A phenylalanine on a helix of dihydrofolate reductase sat at the center of this binding site, near a loop rich in proline and lysine. The binder was a small helical protein. Every structure and effect on binding here was computed, not measured.

Target: MEIVMIAAVAQNRVIGKDNQLLWHLPDDFKFFKQQTTGHFIVMGRKTFESFPKSLPNRTHLIISRKKNYTVPENCFVFDHIDKALAFCQEKKLDKIFVIGGGEIYRQLMPFATELLITEVQTTLDGDTFFPEIDEKIWQKKLITHHKKDDKHRFVFDIYSYQRI

Starting binder: DYEVVYKAILKAARRNGVEGAEEAARKLADFVRDNAGNEEKFDEFIALLEEHGVELTKPEKYYIHSVFS

Backbone model:
Amino acid sequence: MEIVMIAAVAQNRVIGKDNQLLWHLPDDFKFFKQQTTGHFIVMGRKTFESFPKSLPNRTHLIISRKKNYTVPENCFVFDHIDKALAFCQEKKLDKIFVIGGGEIYRQLMPFATELLITEVQTTLDGDTFFPEIDEKIWQKKLITHHKKDDKHRFVFDIYSYQRI
Amino acid sequence: DYEVVYKAILKAARRNGVEGAEEAARKLADFVRDNAGNEEKFDEFIALLEEHGVELTKPEKYYIHSVFS
């Protein structure tokens, strides 16, 4: 089973600040939709609650220790990542996505088979970070380079990291 | 769903201290409804948010982008 971590990351590894990542990168939104549509997406409770509503055409796997946490029909709750992974293995899924937050990225990094990272050419103040990527065990491959344009305030690259 | 979009934008407008937040949120939600399924209009929506002083979070943008796409 492929376990793909997908994130947009500033130069200082910041991925968020209390839901205030304020960059607008239209092609990153298109990439996220293109990759994740039709798949299971794993996230922490805070990430799930930060959406106005569950994303269409994706099954949400939510990690929460909160008892009696009620979720919509296309969502499943697990109190630990191991239970979420076992659920995916029982369903014989070929690929799942991990969409955050920082704690969920940290816990799932040892199990990840690929990282799809949008590296944005800016630094941000933030309190949530993507885990360090050890380039001794991860091979980086450029998928797309985006220059600044009338729609993109920042230069950014999309990389695939695969285990060596 | 119009109400989900309206409430999300209203929450963002109030978070940003926008004067007339309810009216701004209605205009912005109307734009989303009127342009649903037209991904070309998402960038116009972002510009319209900026004109009203509304800043969405990334999860709010992901959800609303799904309405345009």

The binder's third and fourth helices faced that phenylalanine, Phe29. Each mutant was built on the template, the best design so far, and compared with it. Swapped residues are always the binder's, and the residues they touch are the target's.

The first mutant put lysine in place of Glu39, which touched Lys30, and arginine in place of Lys58, which touched Leu21. Its predicted binding was judged worse. No reliable pose emerged, though a positive charge beside the target's Lys30 may have been unwelcome.

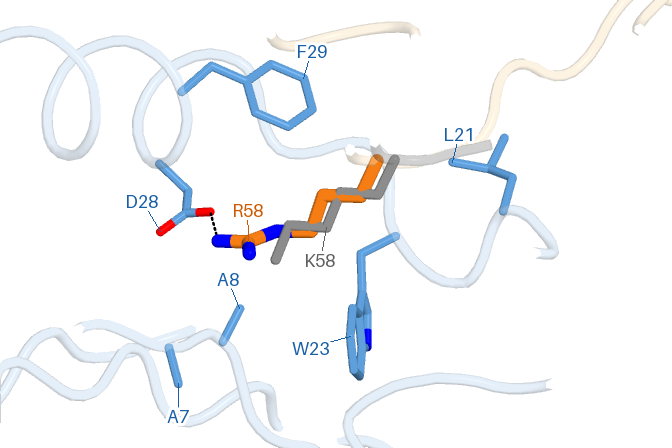
Arginine in place of Lys58 near the target's Leu21 and Asp28, with the old side chain gray, the new orange and the target blue. Throughout, dashed lines are the polar contacts of just the one model drawn; the discussion ignores those that don't recur across predictions.

Next came histidine in place of Glu39 and tyrosine in place of Lys61, which rested on Phe29. The modelled grip loosened. The pose was again too uncertain to explain why, and the starting binder remained the template.

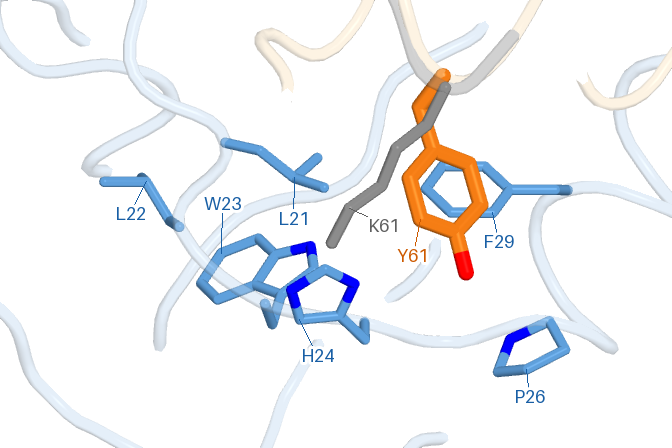
Tyrosine in place of Lys61, near the target's Trp23 and Phe29.

On the fourth helix, threonine went in place of Pro59, which lay against Ser50 and Phe51, and phenylalanine in place of His65, another neighbor of Phe29. Predicted affinity rose, making this the template. Thr59 kept the packing and hydrogen-bonded to Ser50's side chain and backbone, which proline cannot do. Phe65 covered Phe29 and Lys30, while the binder's Glu39 gained a salt bridge to Lys30. Either swap could have helped.

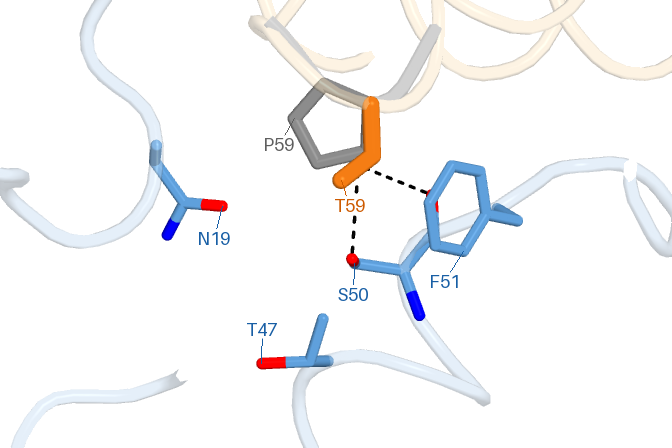
Threonine in place of Pro59, beside the target's Ser50 and Phe51.

Asparagine in place of Asp43, salt-bridged to Lys151, was paired with leucine in place of Lys61, then touching Leu21 and Phe29. The model suggested higher affinity, and both were kept. Asn43 still touched Lys151 without the bridge, and Leu61 lay on Phe29, whose ring plausibly preferred an uncharged neighbor.

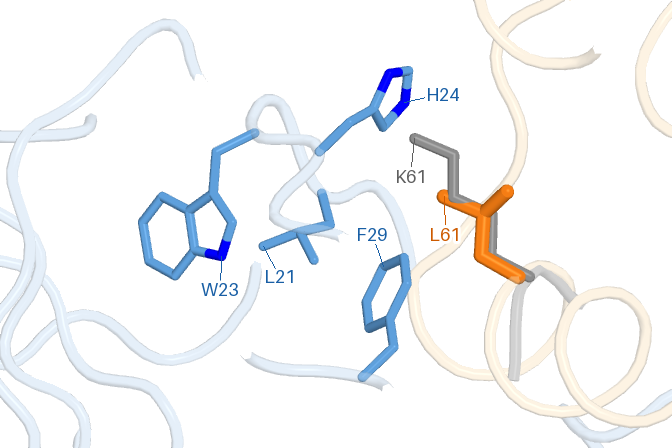
Leucine in place of Lys61, near the target's Leu21 and Phe29.

Another mutant had lysine in place of Phe42, which packed against Pro26 and Phe29, aspartate in place of Glu50, bridged to Arg153, and arginine in place of Lys58, which grazed Ile15 and Leu21. These made predicted binding weaker. Arg58 found a salt bridge with Asp28, but Lys42 lost Pro26, the shorter Asp50 lost its bridge, and the fourth helix shed hydrophobic contacts. The losses apparently outweighed the gain.

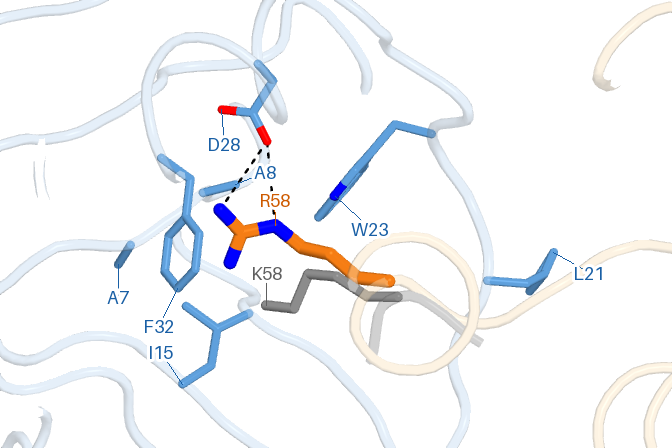
Arginine in place of the binder's Lys58, near the target's Ala8 and Asp28.

Tyrosine in place of Thr57, a loop residue touching Asn19, came with leucine in place of Tyr63, which lay along Pro52, Lys53 and Leu55. Computed binding was judged far worse. Tyr57 met Gln20, Leu63 kept the same partners, and the binder's Glu50 lost its bridge. That hardly explains so large a drop, though leucine may cover the loop less well than a flat ring.

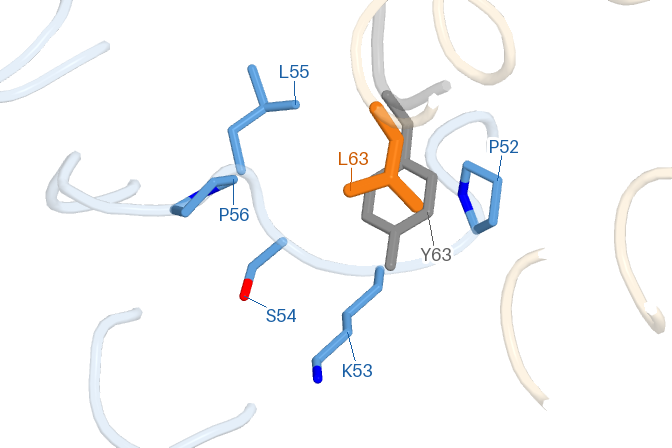
Leucine in place of Tyr63, beside the target's Pro52, Lys53 and Leu55.

With glycine in place of Glu50, the partner of Arg153, and methionine in place of Phe65, which covered Phe29 and Lys30, the modelled grip was about the same. The template stayed. Gly50 made no lasting contact, while Met65 kept both partners and reached Lys33. The bridge seemed dispensable, unless methionine offset its loss.

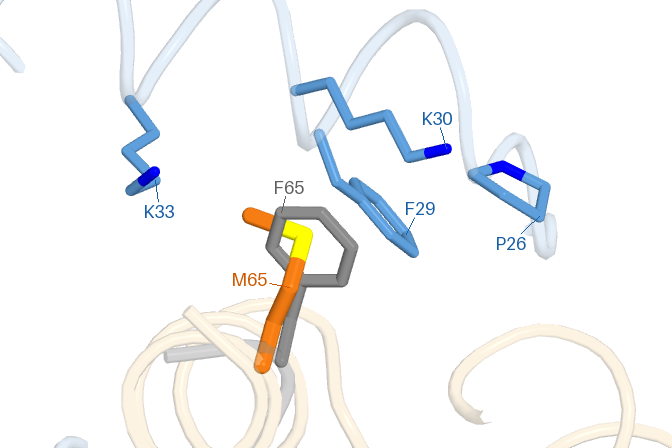
Methionine in place of Phe65, near the target's Phe29, Lys30 and Lys33.

Then came tryptophan in place of Asn43, which touched Lys151, and glutamine in place of Ser69, hydrogen-bonded to Lys33. Predicted affinity fell. Trp43 spread over Pro26, Asp27, Lys151 and His152, but Gln69 touched Lys33 without hydrogen bonding. Extra contact with a largely polar patch may have been poor compensation.

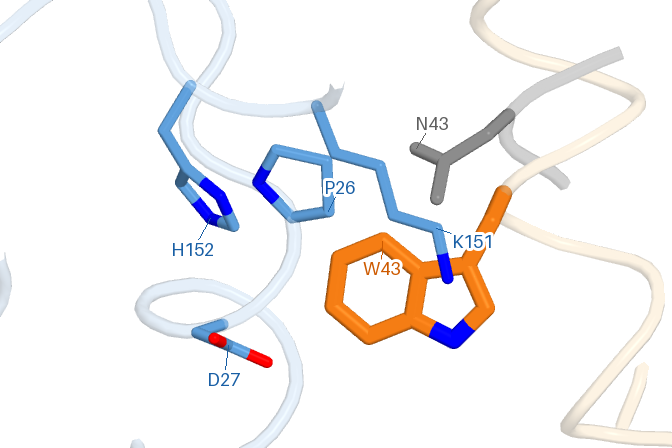
Tryptophan in place of Asn43, among the target's Pro26, Asp27, Lys151 and His152.

Leucine in place of Arg15, which had no regular target contact, accompanied isoleucine in place of Leu61, on Phe29. The model put affinity far lower and offered no trustworthy pose. Isoleucine's branch near the backbone may have fitted the helix badly, or losing Arg15 may have unsettled the fold.

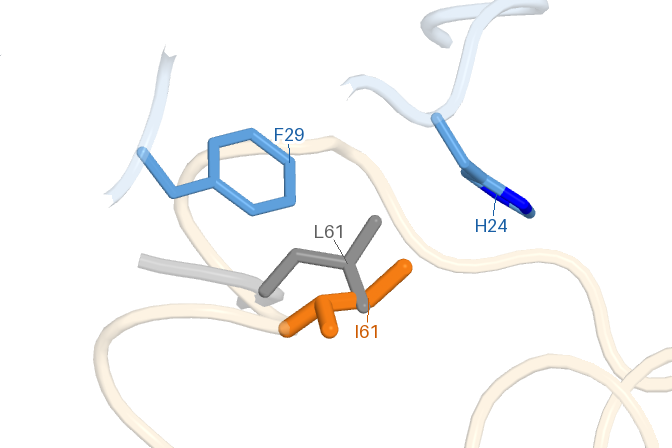
Isoleucine in place of Leu61, laid onto the template's pose near the target's His24 and Phe29.

Arginine in place of Thr59, hydrogen-bonded to Ser50, and phenylalanine in place of Tyr63, on the Pro52 loop, left predicted binding about level, so neither was kept. The pose shifted, with Arg59 trading the Ser50 bonds for one to Ile99's backbone. Phe63 held Pro52 and Lys53 but lost Leu55, hinting that the ring mattered more than its hydroxyl.

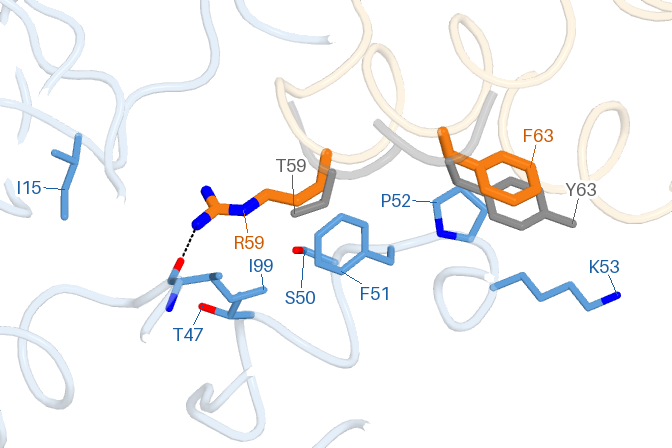
Arginine in place of Thr59 and phenylalanine in place of Tyr63, near the target's Ser50, Pro52 and Ile99.

The next mutant had methionine in place of Glu39, bridged to Lys30, and tyrosine in place of Lys58, which brushed Ile15 and Leu21. Its computed binding was judged worse. Tyr58 hydrogen-bonded to Asp28 and touched Phe29, but the bridge vanished, and the binder's Tyr62 and Tyr63 slipped off Phe51 and Leu55 respectively. Bulk at position 58 may have displaced the helix.

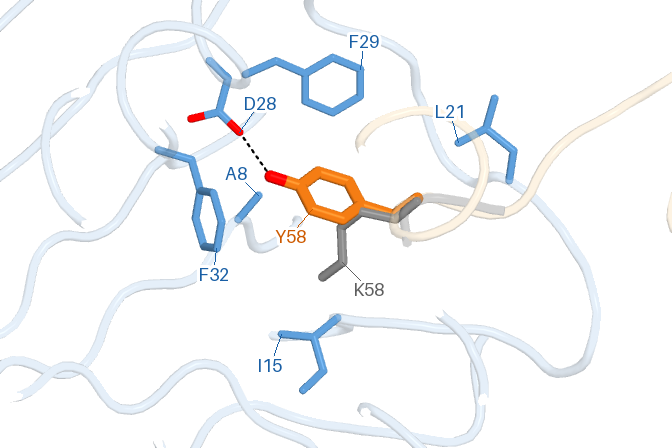
Tyrosine in place of Lys58, near the target's Asp28 and Phe29.

With leucine in place of Gly20, away from the target, and glutamate in place of Ser66, which touched Pro56, the modelled grip tightened. This became the template. Leu20 made no steady contact, whereas Glu66 formed salt bridges with the target's Lys33 and Arg58. An acid between those positive charges was the likelier cause, though it was never tried alone.

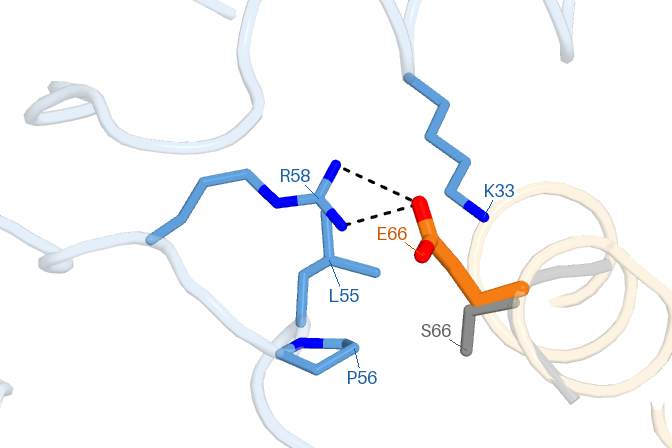
Glutamate in place of Ser66, beside the target's Lys33, Pro56 and Arg58.

Proline then went in place of both Glu50, bridged to Arg153, and Lys58, which skimmed Ala8 and Ile15. Alongside came tryptophan in place of Tyr62, which packed against Phe29, Phe32 and Phe51. Predicted affinity dropped sharply. Trp62 kept those partners, but Pro50 lost the bridge and Pro58 only grazed Gln20. The prolines may have strained their helices, or tryptophan may have crowded the cluster.

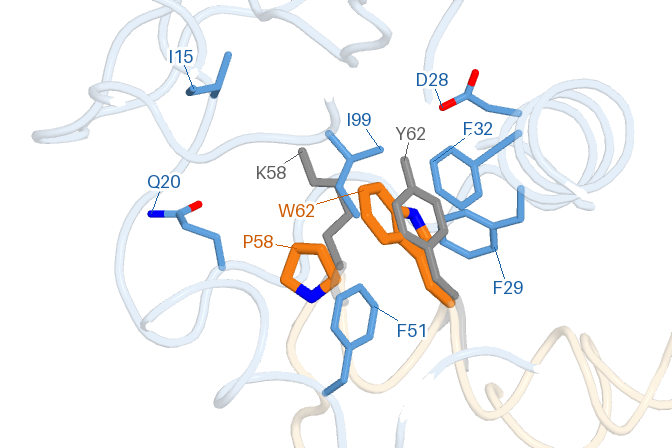
Tryptophan in place of Tyr62 and proline in place of Lys58, near the target's Gln20, Phe29, Phe32 and Phe51.

Valine in place of Glu60 and glutamate in place of Tyr63 changed two residues lying on Pro52. The model suggested far lower affinity, with no dependable pose. A charged side chain was probably a poor substitute for a ring against proline and leucine.

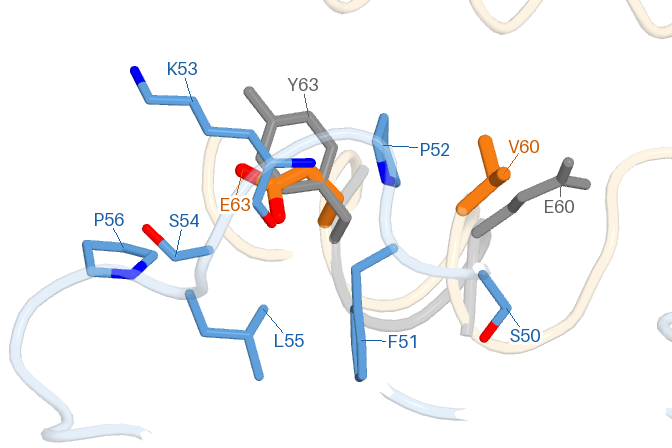
Glutamate in place of Tyr63 and valine in place of Glu60, near the target's Pro52 and Leu55.

Glutamate in place of Tyr63 was also tried with tryptophan in place of Glu39, the partner of Lys30. This made predicted binding far weaker, again without a settled pose. The shared swap cast suspicion on Glu63, although losing the Lys30 bridge could have contributed.

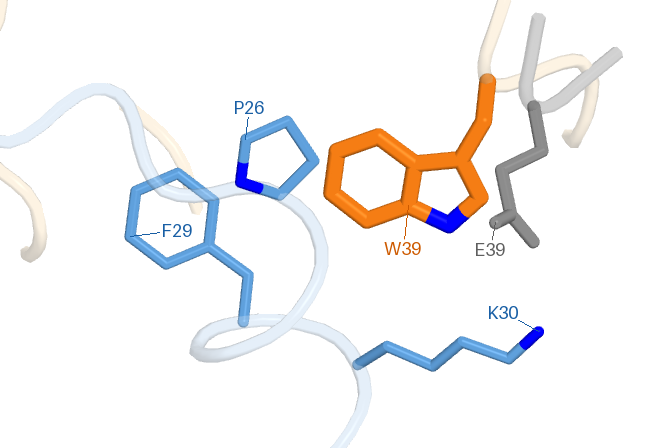
Tryptophan in place of Glu39, laid onto the template's pose near the target's Phe29 and Lys30.

Another mutant combined arginine in place of Glu44, which had no steady contact, isoleucine in place of Thr57, which brushed Gln20 and Ser50, and isoleucine in place of Tyr62, in the phenylalanine cluster. Its predicted binding was judged far better, and all were kept. Arg44 stayed clear of the target, Ile57 touched Asp18, and Ile62 retained the cluster. The binder's Glu50 and Leu61 now reached Gln20, and its Lys58 hydrogen-bonded to Ala8's backbone. A smaller side chain at 62 may have let the helix settle closer, but no swap was isolated.

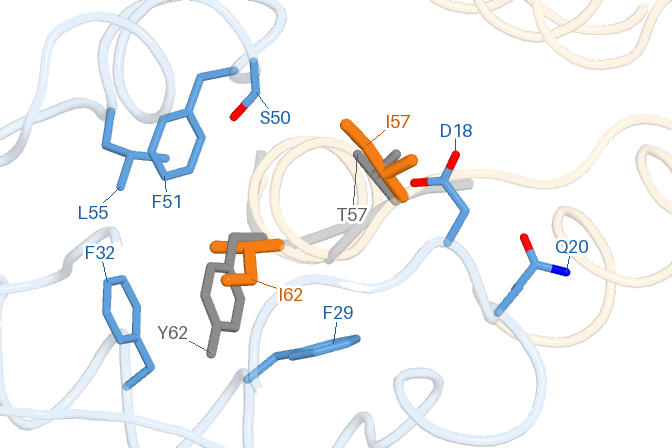
Isoleucine in place of both Tyr62 and Thr57, near the target's Asp18, Phe29, Phe32 and Phe51.

That mutant was the best overall, with a confidently modelled interface and predicted binding far stronger than at the start.

Final binder: DYEVVYKAILKAARRNGVELAEEAARKLADFVRDNAGNEEKFNRFIALLEEHGVELIKTELIYIFEVFS

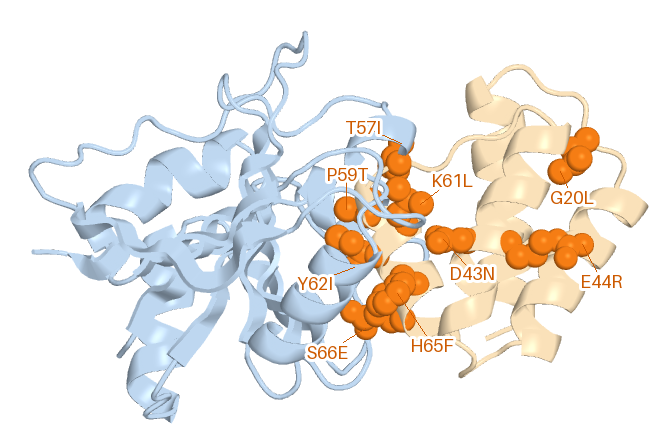
The final complex, with the target pale blue, the binder pale orange and changed side chains as orange spheres.

The predictions favored a hydrophobic face on the binder's fourth helix: leucine at 61 and phenylalanine or methionine at 65 against Phe29, compact isoleucine at 62 in the phenylalanine cluster, and an aromatic ring at 63 along the Pro52 loop. The binder's Phe42 extended that face. Around it, they favored matched polar partners: Thr59 for the target's Ser50, Ser69 for its Lys33, Glu39 for its Lys30 and Glu66 for its Arg58.

They disfavored mutants that lost the ring at 63, replaced Glu39 or Lys58, put tryptophan at 43 or 62, or added prolines to the helices. Since swaps always came in groups, these preferences remain inferences.